Changes to a minibinder against an RVP_2 domain-containing protein

The target is an RVP_2 domain-containing protein from Cephalotus follicularis, possibly just one domain of it.

Target sequence: MRVHGTIGHCQVILLIDSSSTHNFFNNKVVENSGLSPNSEGSFEVAIANGEKLSSSGLYDGVCIMLQGVPMVVDFYLLPLGGYDAVLGAQWLRTLGPILWEFSKLQMSFSTCGSNVVLQGMHRPENRL

Starting binder sequence: GLYREGSYEMYRNPERRSAALRVEYDENDPVLFLLVEDGRLLMQVYDSAEDVEIDESWEPVDAPVSYDDVEDVRRMLLEELQ

Computed backbone of the complex, before any changes:
Amino acid sequence: MRVHGTIGHCQVILLIDSSSTHNFFNNKVVENSGLSPNSEGSFEVAIANGEKLSSSGLYDGVCIMLQGVPMVVDFYLLPLGGYDAVLGAQWLRTLGPILWEFSKLQMSFSTCGSNVVLQGMHRPENRL
Amino acid sequence: GLYREGSYEMYRNPERRSAALRVEYDENDPVLFLLVEDGRLLMQVYDSAEDVEIDESWEPVDAPVSYDDVEDVRRMLLEELQ
């Protein structure tokens, strides 16, 4: 499910992906936000087809806004296609029970005593 | 998705009319528990396998599992309840 949000005042598209163990964002988010890494160097992330990708930095304590909800998330830098960031299990584990409502393209959870509903993006259709 | 190859365990609970999927990656990674009950998909992500409690009411299902998104998991678990 893809959602709109902001990272450091930069408008972004985030993929919520329970099959990702970590959170990632694209280099263009870093370039547009002026963030600095907490740790430099490379490390490898394995993907489903056995291919490995190299991440070039960890960015701790990044402030994001998800549809009016402020959050603090740690991101690894990774080249991404079709979205600007990935929110994985490292983020999802902080939300407690999550209700998925696919008929509405929504996910619901509680944070800081408040109920939150995130609205997923509808996929654009090709007309050609 | 970005993910590691995981260990998948499927369960059903006839008394609750529910089915569930437990997903483990590495020892230090979170554990996913996805549950279909009353046509609703619930998910909880735990810090470790010790936090996930599976009692005797949950019966293992012998099926190969690979998942790409939570909608595929929901569909698969609903089929198991039939």
């Amino acid at each position: 499910m893809r959602v709109h949000g902001t990272i450091g005042h930069c408008q972004v598209i985030l993929l919520i992906d329970s099959s990702s163990t970590h959170n990632f964002f694209n280099n263009k988010v870093v370039e547009n936000s002026g963030l600095s890494p907490n740790s430099e160097g490379s490390f490898e992330v394995a993907i489903a087809n056995g291919e490995k990708l190299s991440s070039s930095g960890l960015y701790d304590g990044v402030c994001i806004m998800l549809q009016g909800v402020p959050m603090v998330v740690d991101f690894y830098l990774l080249p991404l296609g079709g979205y600007d960031a990935v929110l994985g299990a490292q983020w999802l584990r902080t939300l407690g029970p999550i209700l998925w409502e696919f008929s509405k393209l929504q996910m619901s959870f509680s944070t800081c005593g408040s109920n939150v509903v995130l609205q997923g993006m509808h996929r654009p259709e090709n007309r050609l | 998705g970005l993910y590691r190859e995981g260990s998948y365990e499927m369960y059903r609970n006839p008394e609750r009319r529910s089915a569930a999927l437990r997903v483990e990656y590495d020892e230090n990674d979170p554990v996913l528990f996805l549950l279909v009950e009353d046509g609703r998909l619930l998910m909880q992500v735990y810090d470790s396998a010790e936090d996930v409690e599976i009692d005797e009411s949950w019966e293992p299902v012998d099926a190969p599992v690979s998942y790409d998104d939570v909608e595929d998991v929901r569909r698969m678990l609903l089929e198991e309840l039939q």

Nothing here is measured in the laboratory: all structures and effects on binding are computational predictions.

1. Q: What happens with tyrosine in place of both Arg4 and Gln44 of the binder? A: The pair is predicted to be very harmful, and the starting design remains the parent sequence. Arg4, in a loop, grazes target Ser19, Thr21 and Ala46, while Gln44, on the fourth strand, rests against target Gly96 and Pro97. The variant cannot be placed reliably on the target. A bulky ring may fit badly at either site, but which is unknown.

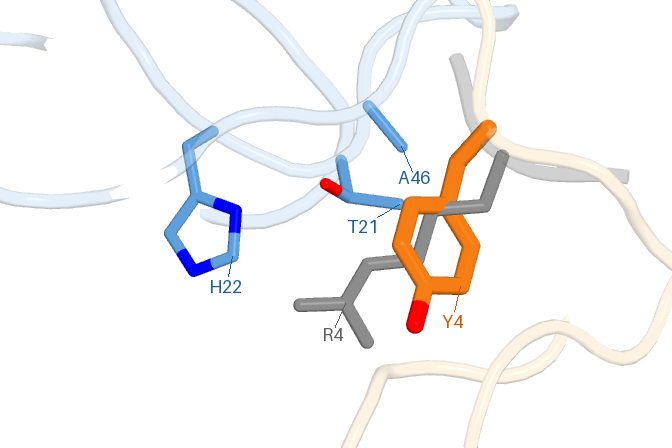
Tyrosine in place of binder Arg4, near target Thr21, His22 and Ala46, with the old side chain gray, the new one orange and target residues blue. Only one of the repeated predictions is pictured each time, with dashes for its possible hydrogen bonds; some don't hold up in repeat predictions, and the text doesn't count them.

2. Q: What about leucine in place of Arg4, with arginine in place of Leu32? A: The modelled interaction gets weaker, so neither is kept. Leu4 finds no lasting contact. On the third strand, Leu32 lies against target Ser18, whereas arginine only brushes Ser18 and Ser19. Exchanging close packing for a long, charged side chain may be costly, though either change could be responsible.

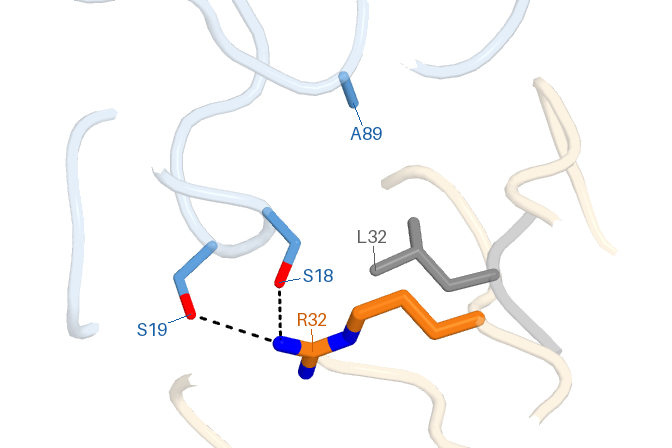
Arginine in place of binder Leu32, with target Ser18, Ser19 and Ala89.

3. Q: How does valine in place of Glu71 fare? A: It is strongly disfavored by the calculation and is dropped. Glu71, on the binder's helix, leans against target Phe102, and with valine no dependable binding arrangement emerges. Being short and branched near the backbone, valine may reach the ring poorly or unsettle the helix.

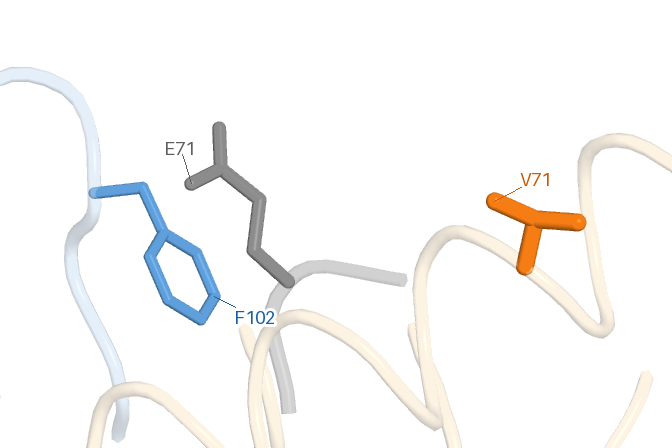
Valine in place of binder Glu71, laid onto the earlier design's pose beside target Phe102.

4. Q: What does tyrosine in place of Arg74 do? A: It is predicted to strengthen binding and enters the parent sequence. Both side chains extend from the helix onto target Phe102, but an aromatic ring plausibly suits that nonpolar partner better than charged arginine does. Elsewhere, binder Gln44 loses touch with target Gly96.

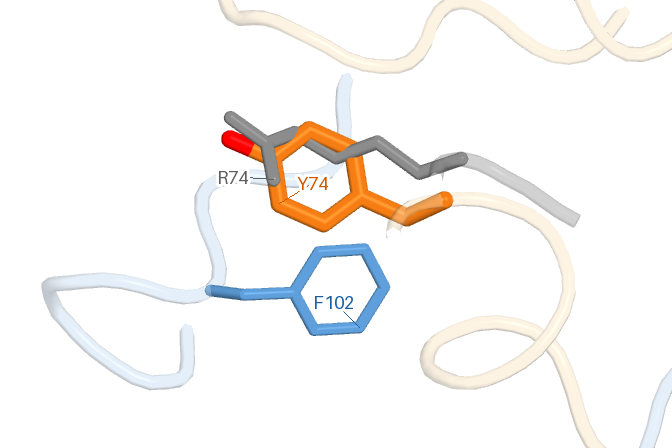
Tyrosine in place of binder Arg74, with target Phe102.

5. Q: What follows from leucine in place of Pro30 and glutamate in place of Met43? A: The modelled interaction gets stronger, and both are carried forward. On the third strand, Leu30 keeps proline's contacts with target Ala89 and Arg93, though not Gln90. On the fourth, Met43 lies against target Ser18, Ile98 and Trp100; glutamate hydrogen-bonds to Ser18 and Trp100 and preserves the backbone bond to Ile98. Binder Tyr25 and Val45 also gain contact with target Ala89. The partly polar surroundings may suit methionine poorly, but this variant alone cannot divide the credit.

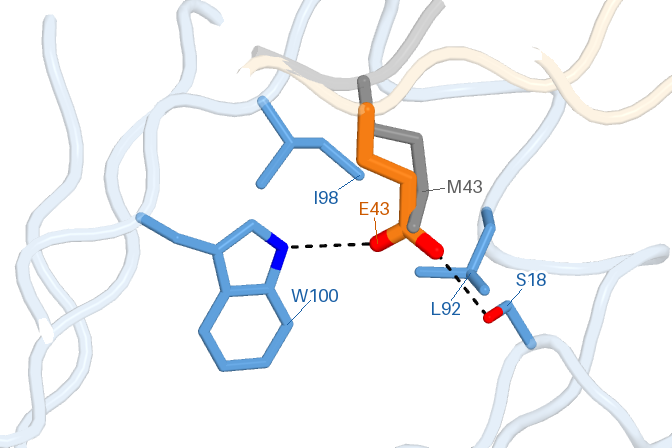
Glutamate in place of binder Met43, with target Ser18, Leu92, Ile98 and Trp100.

6. Q: What is the effect of alanine in place of Val70? A: It is predicted to be harmless but brings no gain, so valine stays. Alanine still meets target Trp100 and Phe102 from the helix, suggesting that a small nonpolar group suffices here.

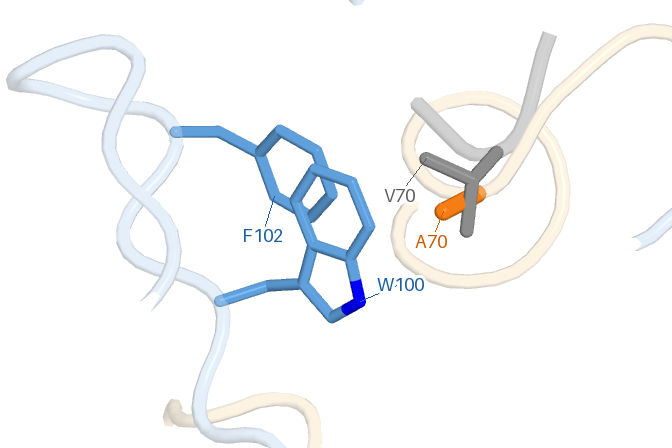
Alanine in place of binder Val70, with target Trp100 and Phe102.

7. Q: How about phenylalanine in place of Tyr25? A: The modelled interaction stays about the same, and tyrosine is retained. On the second strand, Tyr25 hydrogen-bonds to the backbone of target Ser18 and touches Thr21 and Ala89. Phenylalanine, lacking the hydroxyl, keeps only Thr21. Binder Leu2 and Tyr67 each lose a hydrogen bond too, so these bonds seem to add little overall.

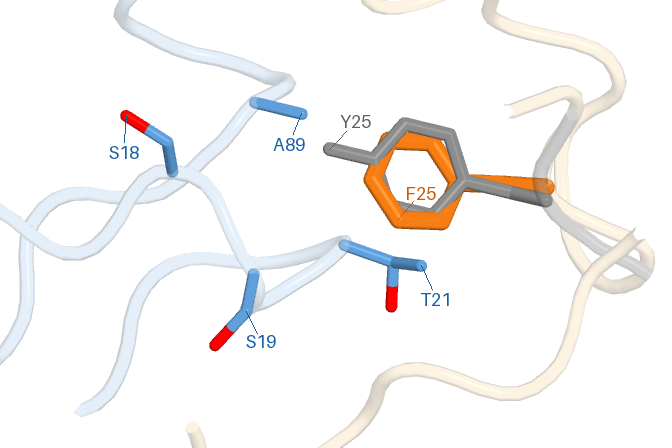
Phenylalanine in place of binder Tyr25, with target Ser18, Ser19, Thr21 and Ala89.

8. Q: And phenylalanine in place of Tyr3? A: The calculation has no real preference, and the parent sequence stands. This loop tyrosine rests on target Ser19 and Ala48, while phenylalanine merely skims Ser19, Ala46 and Ile47. Close packing here appears dispensable.

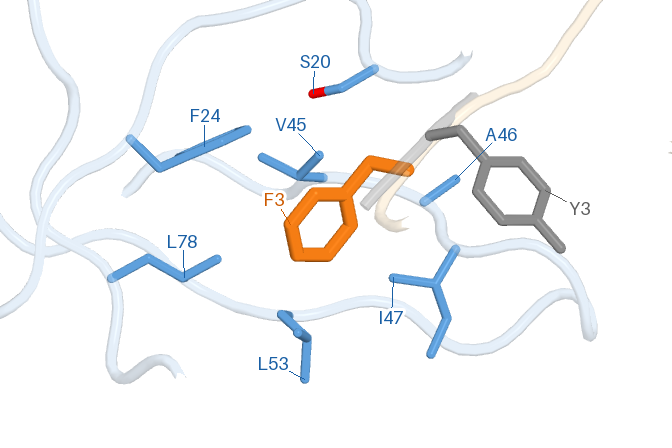
Phenylalanine in place of binder Tyr3, with target residues including Ser20, Ala46 and Ile47.

9. Q: What comes of tyrosine in place of Leu2? A: Predicted binding is essentially unchanged, so leucine stays. From the opening loop, Leu2 nestles against target Phe24, Ile47 and Leu78. Tyrosine keeps these, extends to target Val45, Leu53, Leu80 and Val86, and hydrogen-bonds to Tyr83, although the backbone-to-backbone bond with Ser20 goes. The contacts do not explain why the wider reach earns nothing.

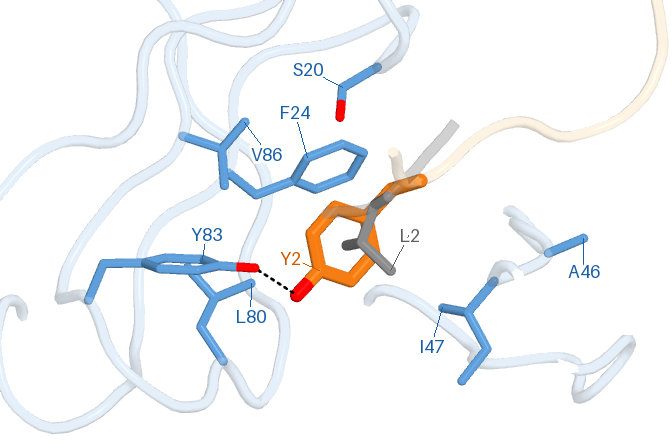
Tyrosine in place of binder Leu2, with target residues including Phe24, Ile47, Leu80, Tyr83 and Val86.

10. Q: What if phenylalanine in place of Tyr3 comes with alanine in place of Glu43? A: Together they are predicted to be harmless, and neither is adopted. Phe3 lies on target Ser19 and Ser20. Ala43 gives up the hydrogen bonds to target Ser18 and Trp100, but touches Trp100 and keeps the backbone bond to Ile98. Since Phe3 alone is neutral, glutamate's side-chain bonds are probably not essential.

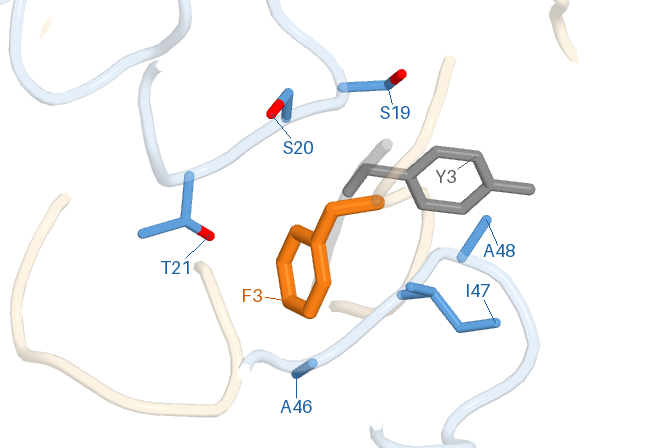
Phenylalanine in place of binder Tyr3, with target residues including Ser19, Ser20 and Ala48.

11. Q: How does phenylalanine in place of Tyr67 turn out? A: It is predicted to be helpful and joins the parent sequence. In the loop before the helix, tyrosine hydrogen-bonds to target Ser18 and touches Ser19; phenylalanine packs against both. With binder Tyr25 and Glu43 already bonding to Ser18, another polar group may not repay the cost of shedding its water.

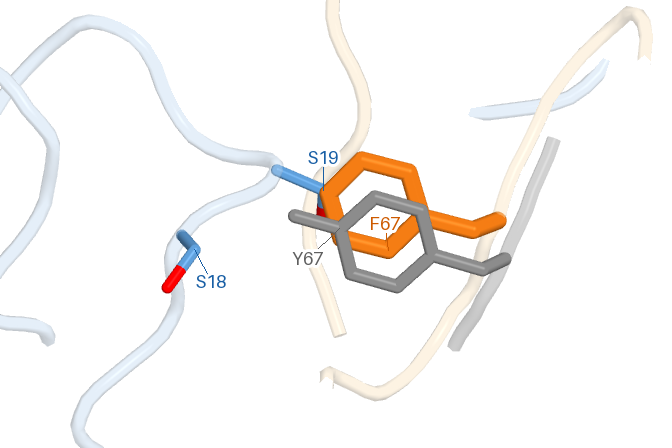
Phenylalanine in place of binder Tyr67, with target Ser18 and Ser19.

12. Q: What happens with methionine in place of Glu43, restoring the starting residue? A: The modelled interaction gets much weaker, so glutamate stays. Methionine touches target Ile98 and Trp100 and keeps the backbone bond, but the side-chain hydrogen bonds vanish and the binder shifts. Binder Tyr25 loses its bond to target Ser18, and both Tyr25 and Leu30 leave target Ala89. New bonds to target His22 and Arg93 do not compensate. Because alanine is tolerated in variant 10, the likelier problem is nonpolar bulk at this spot, more than the missing bonds.

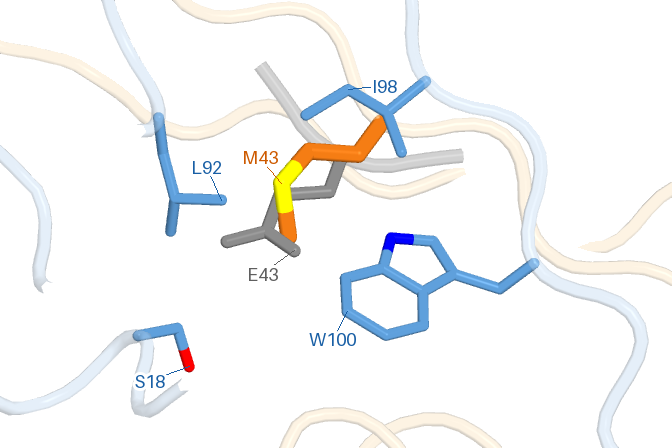
Methionine in place of binder Glu43, with target Ser18, Leu92, Ile98 and Trp100.

13. Q: What about lysine in place of Arg4 and alanine in place of Glu27? A: The pair is neutral in the calculation and is not kept. Arg4 by now has a backbone bond to target Ser19 and touches Ser19 and Thr21; lysine loses the bond and meets target Thr21 and Val45. In another loop, Ala27 settles against target Thr21, which glutamate only grazes. Small gains and losses may cancel.

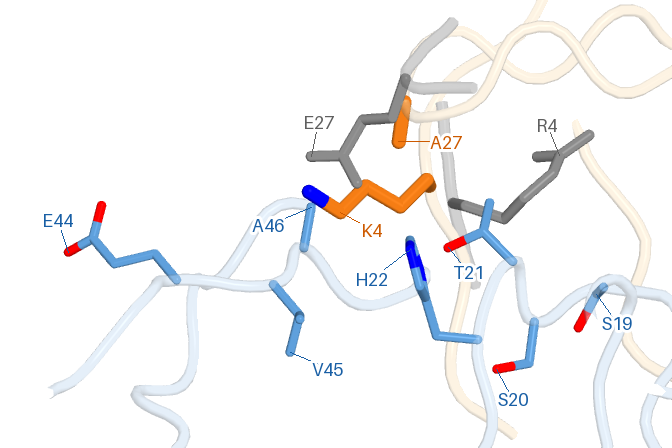
Lysine in place of binder Arg4 and alanine in place of Glu27, with target residues including Ser19, Thr21, His22 and Val45.

14. Q: What results from valine in place of Arg4 and isoleucine in place of Leu42? A: Predicted binding hardly moves, and the parent sequence is unchanged. Val4 touches target Ser20 and Thr21 without the backbone bond to Ser19. On the fourth strand, Ile42 trades leucine's packing on target Leu99 for glancing contact with Pro97, Ile98 and Leu99. Position 4 apparently needs no positive charge.

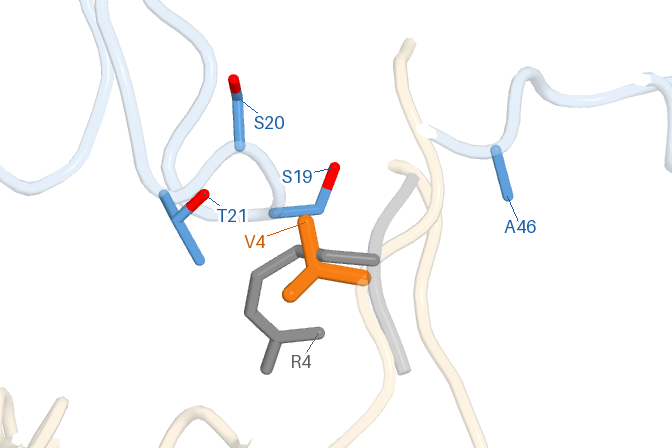
Valine in place of binder Arg4, with target Ser19, Ser20, Thr21 and Ala46.

15. Q: How does phenylalanine in place of Glu71 do? A: It is predicted to be harmless, with no benefit, so glutamate remains. Both lie against target Phe102. This suggests that valine's trouble in variant 3 comes from its shape and not from losing the charge.

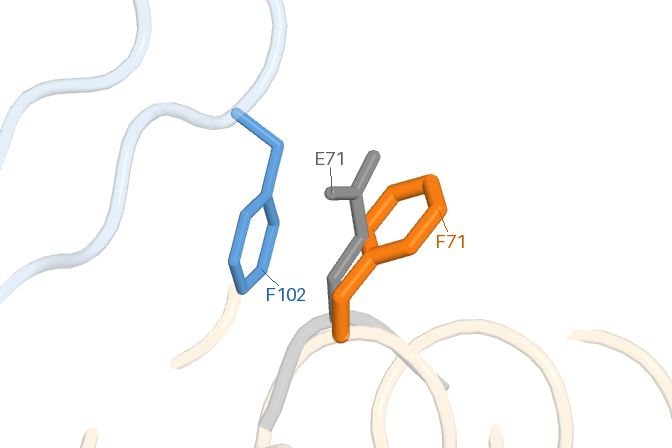
Phenylalanine in place of binder Glu71, with target Phe102.

16. Q: What does proline in place of Asp47 do? A: The modelled interaction is about as strong as before, and aspartate is kept. This loop residue forms a salt bridge with target Arg93, whereas proline makes no consistent contact. The charge pair may be worth little because water competes for both partners.

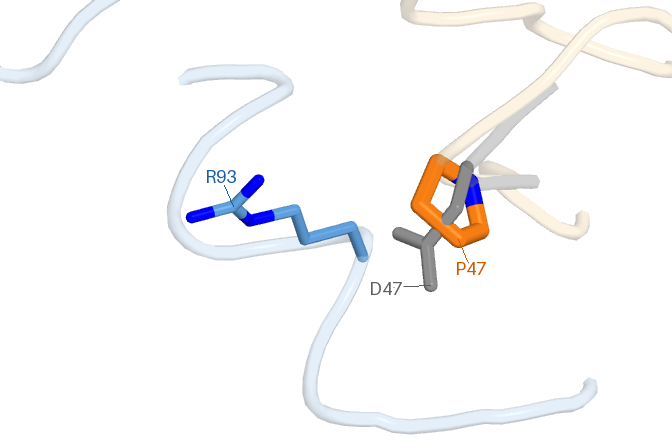
Proline in place of binder Asp47, with target Arg93.

The best design overall is variant 11, with leucine in place of Pro30, glutamate in place of Met43, phenylalanine in place of Tyr67 and tyrosine in place of Arg74. The calculation favors it strongly over the start and models its interface with confidence.

Final binder sequence: GLYREGSYEMYRNPERRSAALRVEYDENDLVLFLLVEDGRLLEQVYDSAEDVEIDESWEPVDAPVSFDDVEDVYRMLLEELQ

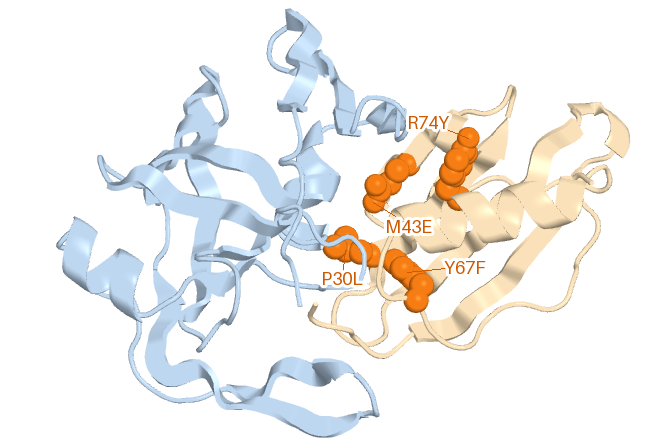
The whole final complex, with the target pale blue, the binder pale orange and side chains that differ from the start as orange spheres.

Q: What does this target want from a binder? A: The predictions favor a strand paired with the target's own, with backbone bonds from binder Leu41 and Glu43 to target Trp100 and Ile98. Position 43 does well with glutamate facing target Ser18 and Trp100, and appears to tolerate alanine. Near target Phe102, the binder's helix is best served by tyrosine at 74, a small nonpolar residue at 70 and glutamate or phenylalanine at 71. At 67, phenylalanine is preferred to tyrosine against target Ser18 and Ser19.

The favored design also sets binder Leu30 and Val45 against the target helix around Arg93, and Leu2, where tyrosine does as well, against target Phe24 and Ile47. The hydroxyls of binder Tyr3 and Tyr25 and the salt bridge from Asp47 appear optional. The calculations argue against methionine at 43 and valine at 71. They also disfavor tyrosines at both 4 and 44, and leucine at 4 with arginine at 32, though those changes are tested only as pairs.